# Binder variants against a Rhodobacterales MmcQ/YjbR family protein

The target is an MmcQ/YjbR family DNA-binding protein from Rhodobacterales.

Target sequence: MTETSDLPMTEDALCAFCDALPGATRSQPFGPGIEVWKIGGKIFALMAPGSGRISVKCADPEFAAMLIETGRAQKAPYLPRGGWISVGFGAQDTDEMAHRLRESHATVRASLPRRVREGLD

Starting binder sequence: QYSKPAKFVVEAFNEYIEIFKEDVDLEYLLDILLIDKGVKQWEALLVVGEEVKKRFPEIKKEAEKFIKEAKEKLKEQ

All structures and binding outcomes described here are computational predictions, not measurements.

## The first helix and the loop after it

The first mutant, A12F, is predicted to be very harmful. In the parent sequence, Ala12 on the binder's first helix rests against target Pro29. With phenylalanine there, no reliable bound arrangement emerges, which suggests that the ring does not fit these surroundings.

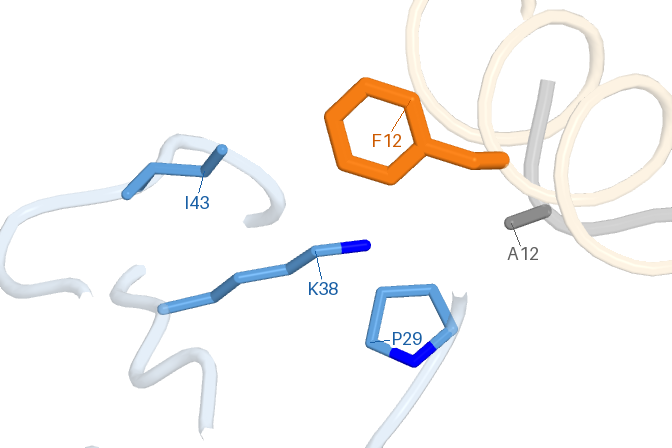
A12F beside target Pro29, Lys38 and Ile43, with the old side chain in gray, the new one in orange and target residues in blue. Each close-up shows one of several predicted models, with close polar atoms joined by dashes; the text goes by what most predictions agree on, which may be fewer bonds.

F8T + D23K comes out far behind in the prediction. Binder Phe8 only grazes target Gln28, Pro29 and Gly31, whereas Asp23, in the following loop, lies against target Pro113 and forms a salt bridge with Arg115. The mutant cannot be placed confidently. Lysine could repel Arg115, but the two edits cannot be separated here.

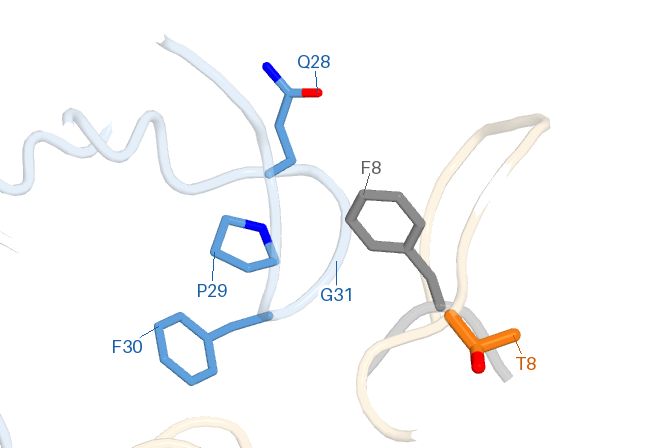
F8T, overlaid on the parent's pose, near target Gln28, Pro29, Phe30 and Gly31.

With P5A, the modelled interaction gets much weaker. Pro5, early in the binder's first helix, sits against target Pro32, and the alanine mutant has no dependable docking position. The proline ring may supply a nonpolar contact or a backbone restraint that alanine lacks.

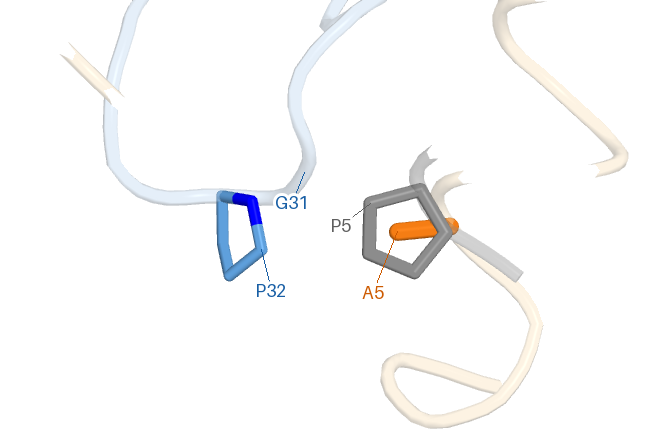
P5A next to target Gly31 and Pro32.

D23I is expected to hurt greatly. Isoleucine could in principle keep the binder's contact with target Pro113, but it cannot pair with Arg115, and the complex becomes uncertain. This points to a need for negative charge in this loop.

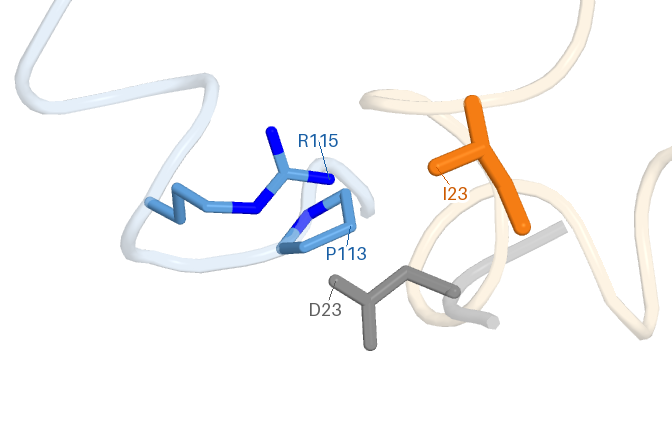
D23I, superimposed on the parent's pose, with target Pro113 and Arg115.

## Both helices and the connecting loop

L34Q + I35S is far inferior by the score. On the binder's second helix, Leu34 touches target Pro80, while Ile35 nestles among target Phe30, Tyr78 and Leu79. With both made polar, no convincing complex forms in the model. Lost hydrophobic contact is a likely cause, although either edit could be responsible.

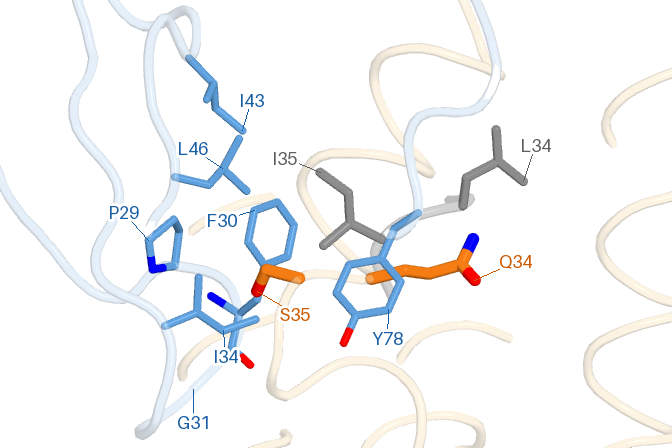
L34Q + I35S, laid over the parent's pose, with target residues including Phe30, Ile43, Leu46 and Tyr78.

F8A + L34D comes out far ahead in the prediction and becomes the parent sequence. Binder Asp34 keeps the contact with target Pro80 and adds a salt bridge to Arg81, while binder Ala8 only brushes target Pro29. Binder Leu30 now leans on Arg81, Glu27 gives up its salt bridge to that arginine, and Ala12 loosens its contact with Pro29. The gain could reflect an acid suited to a basic neighbour, the removal of a bulky ring that made little contact, or both.

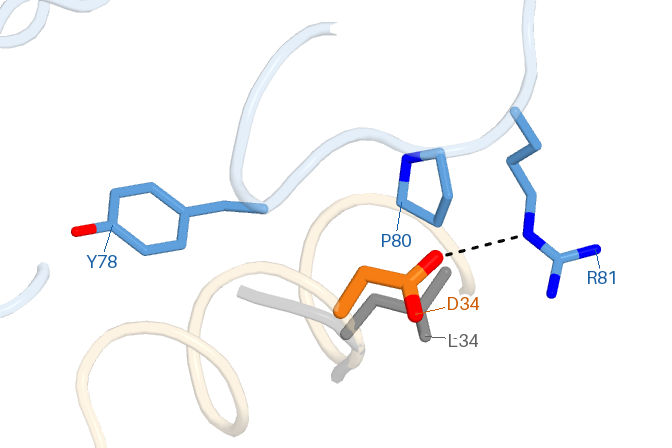
L34D with target Tyr78, Pro80 and Arg81.

On this new parent, D23M is predicted to be very harmful. Methionine removes the charge that paired with target Arg115, and the binder's placement is no longer reliable. Lysine, isoleucine and methionine mutants all fare alike, consistent with Asp23 anchoring the loop through its salt bridge.

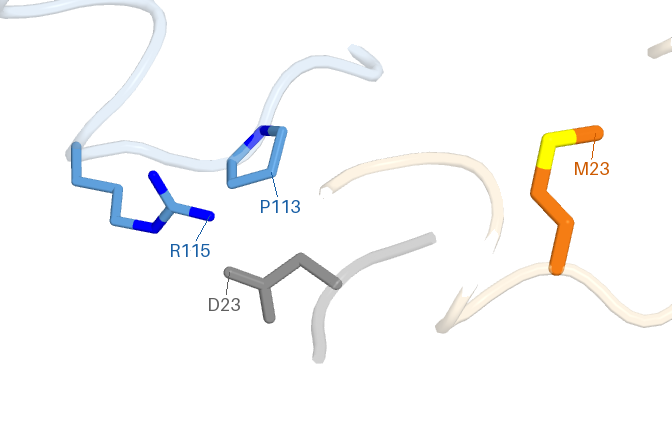
D23M, overlaid on the parent's pose, beside target Pro113 and Arg115.

The modelled interaction gets much weaker with I35S alone. Serine is too small and polar to replace isoleucine among target Phe30, Tyr78 and Leu79, which probably explains why no clear binding mode remains. This edit may also have been enough to account for the earlier L34Q + I35S result.

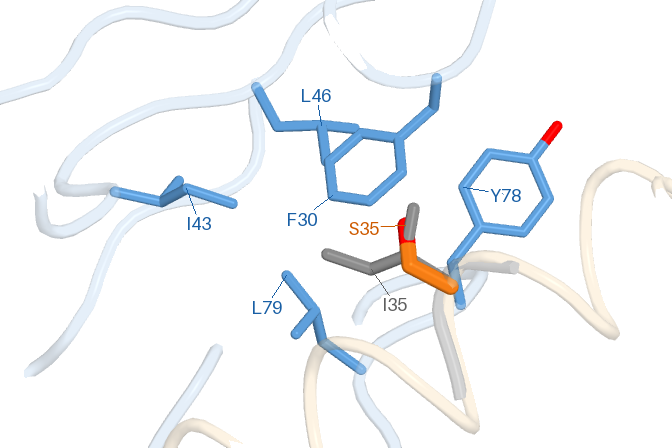
I35S, placed on the parent's pose, among target Phe30, Ile43, Leu46, Tyr78 and Leu79.

F20R + V39M is expected to hurt substantially. Binder Phe20 lies against target Lys42, Leu112, Pro113 and Val116 and makes a backbone hydrogen bond to Arg115. Arginine only skims this patch, and binder Ile19 also loses its backbone hydrogen bond to Arg115. Binder Met39 retains valine's contacts with target Phe30, Ile34 and Tyr78, and binder Gln41 gains a hydrogen bond to the Phe30 backbone. The contacts implicate F20R, which puts a positive charge into a nonpolar site edged with basic residues, but V39M may contribute.

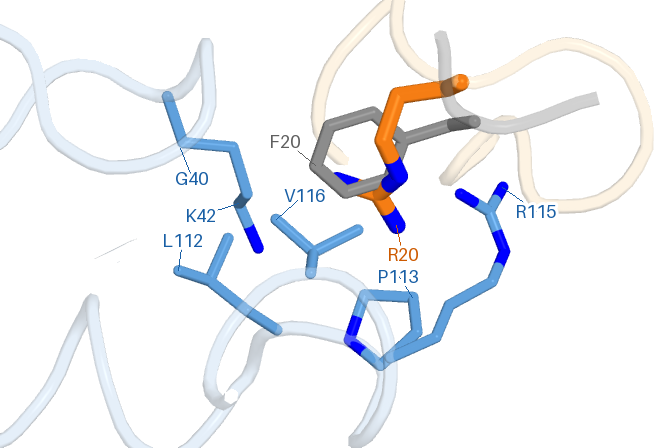
F20R with target Gly40, Lys42, Leu112, Pro113, Arg115 and Val116.

## Along the second helix

D34H comes out behind in the prediction. Binder His34 still touches target Pro80 but loses the salt bridge to Arg81. Binder Glu27 takes up that arginine, and Tyr28 gains a hydrogen bond to the backbone of target Gly41, without offsetting the change. Either the missing charge or the larger ring could be at fault.

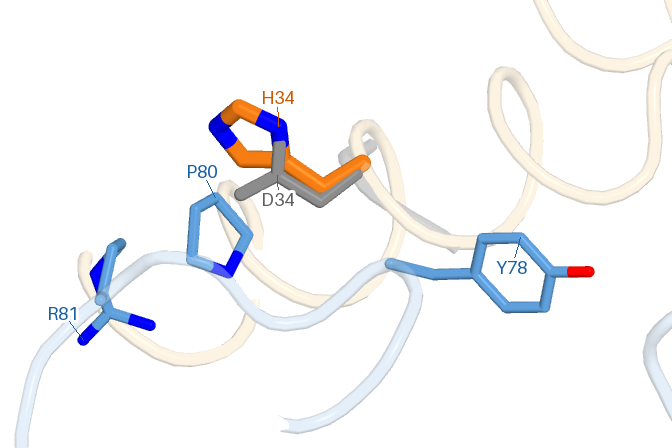
D34H near target Tyr78, Pro80 and Arg81.

V39F is inferior by the score. At the end of the binder's second helix, valine and phenylalanine touch the same target residues, Phe30, Ile34 and Tyr78, so the contacts do not explain the drop. The site may simply suit a smaller side chain.

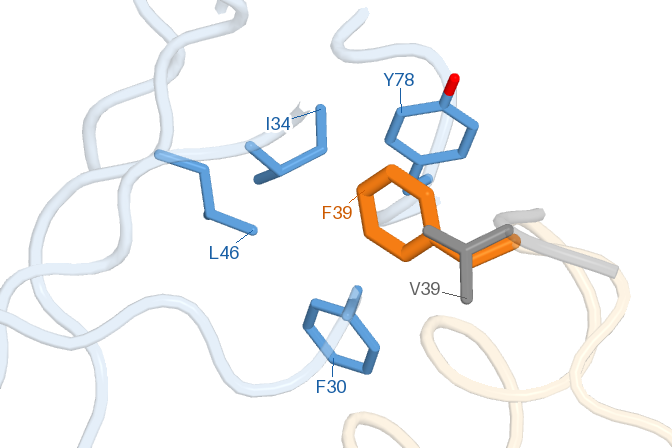
V39F among target Phe30, Ile34, Leu46 and Tyr78.

D36I is predicted to be helpful and is carried forward. Binder Asp36 hardly reaches target Phe30, whereas isoleucine settles against the ring, and binder Gln41 gains a hydrogen bond to the Phe30 backbone. An uncharged side chain is plausibly easier to bury beside this aromatic surface than a carboxylate, which prefers water.

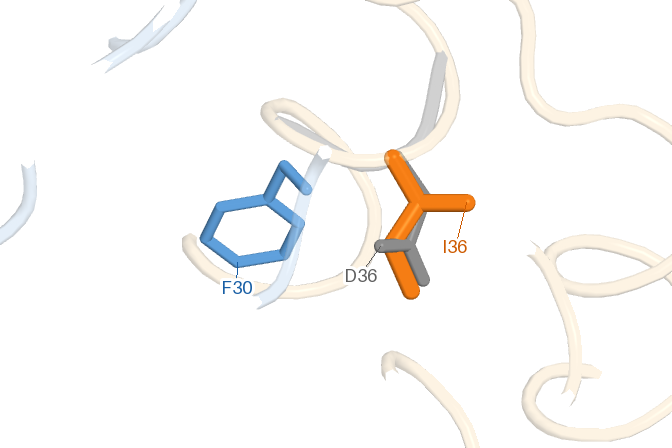
D36I beside target Phe30.

I36T is predicted to be harmless, and the parent sequence keeps Ile36. Threonine makes only glancing contact with target Phe30. Binder Ala8 now rests on target Pro29 and binder Val9 forms a backbone hydrogen bond with it, while binder Asp31 loses its hydrogen bond to target Trp84. Because threonine does about as well, the benefit of D36I may owe more to removing the charge than to added packing.

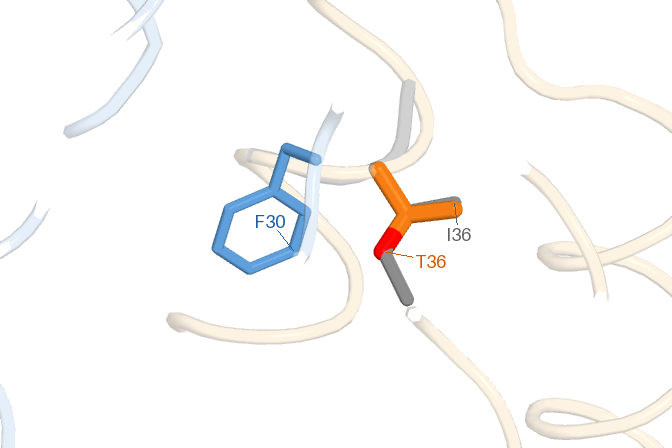
I36T next to target Phe30.

With D31E, the modelled interaction is essentially unchanged, so Asp31 stays. The binder's aspartate touches target Leu79 and hydrogen-bonds to Trp84. The longer glutamate keeps both contacts, lies against Trp84 and reaches target Lys57 for a salt bridge. The cost of ordering and desolvating a more flexible side chain may cancel these additions.

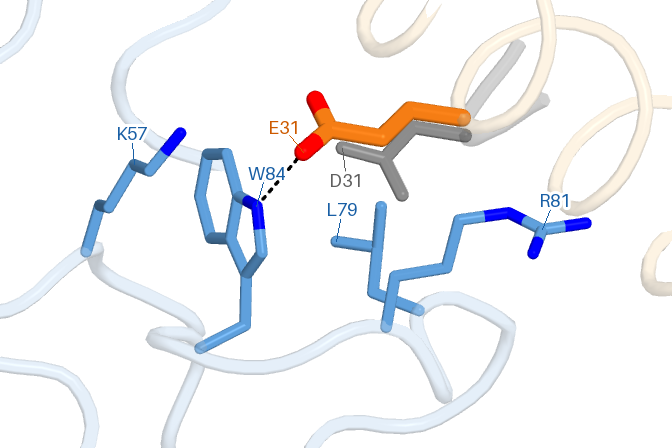
D31E with target Lys57, Leu79, Arg81 and Trp84.

## Around target Phe30 and Tyr78

A12F, now made on the parent carrying F8A + L34D + D36I, is superior by the score and is retained. Binder Ala12 scarcely meets target Pro29 and Lys38, but phenylalanine spreads across Pro29, Phe30, Lys38 and Ile43, whose rings and aliphatic portions suit an aromatic group. The same edit is predicted to be very harmful in the starting binder. Positions 8 and 12 lie one helical turn apart, so removing Phe8 may have made room, although no mutant separates this from the other retained edits.

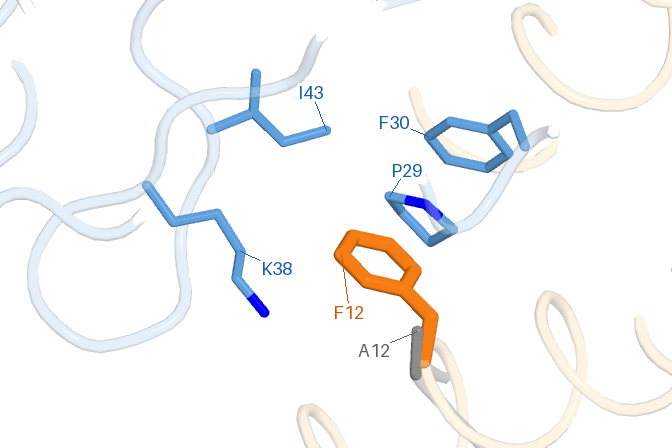
A12F among target Pro29, Phe30, Lys38 and Ile43.

V39I + V47I comes out level in the prediction, and neither edit is kept. Binder Ile39 touches target Phe30 and Tyr78 just as valine does, while position 47, on the binder's third helix, makes no consistent target contact with either side chain. Position 39 appears to tolerate one extra carbon without profiting from it.

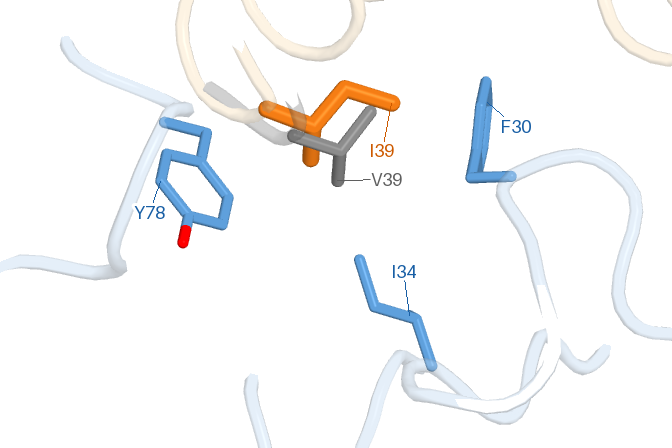
V39I near target Phe30, Ile34 and Tyr78.

D34S is expected neither to help nor to hurt, and Asp34 remains. Serine gives up the salt bridge to target Arg81 and only brushes Tyr78 and Pro80. Meanwhile, binder Glu27 pairs with Arg81, Tyr28 hydrogen-bonds to the target's Gly41 backbone, and Ile35 gains contact with target Tyr78. The Asp34 salt bridge therefore seems dispensable in this parent. Since Glu27 also steps in with histidine, the D34H penalty may reflect size more than lost charge.

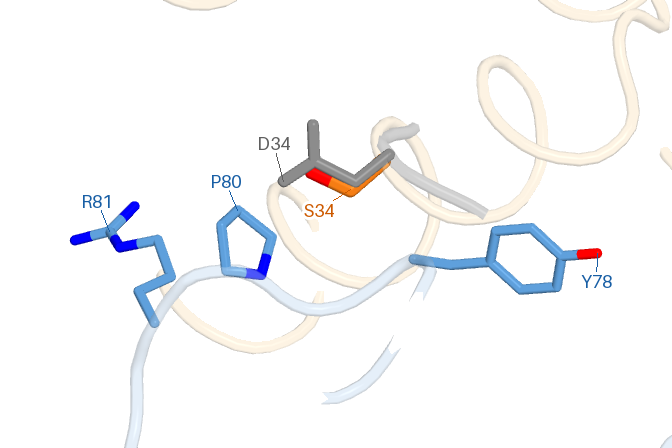
D34S beside target Tyr78, Pro80 and Arg81.

## The whole interface

The best design carries F8A + A12F + L34D + D36I. It comes out far ahead of the starting binder in the prediction, and its interface is modelled with confidence.

Final binder sequence: QYSKPAKAVVEFFNEYIEIFKEDVDLEYLLDILDIIKGVKQWEALLVVGEEVKKRFPEIKKEAEKFIKEAKEKLKEQ

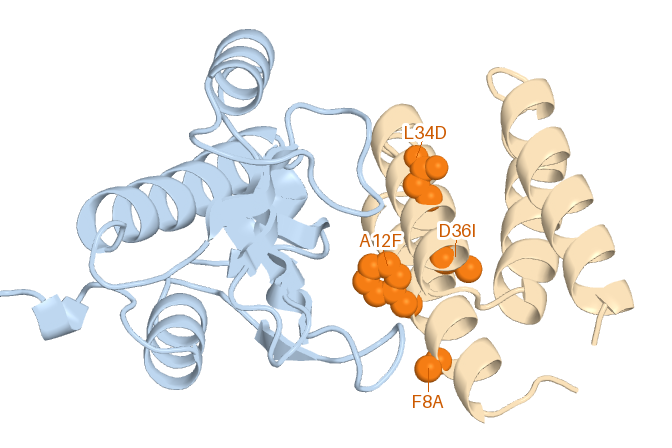
The final complex, with the target in pale blue, the binder in pale orange and the side chains that differ from the start as orange spheres.

The predictions favor a binder that surrounds target Phe30 with nonpolar side chains, here Val9, Phe12, Ile35, Ile36 and Val39. Position 35 appears to need hydrophobic bulk, position 39 prefers valine or isoleucine to phenylalanine, and position 36 does well with isoleucine or threonine in place of aspartate. Phenylalanine at position 12 is favored only alongside the other retained edits, possibly because it needs a small residue at position 8. Proline is preferred to alanine at position 5.

Near target Pro113 and Arg115, the predictions favor keeping the binder's aromatic Phe20 and acidic Asp23. Near target Pro80 and Arg81, they favor a compact polar residue, aspartate or serine, at binder position 34, while either acid serves at position 31 opposite target Trp84. They argue against a basic or nonpolar residue at binder position 23, serine at 35, rings at 34 or 39, and probably arginine at 20.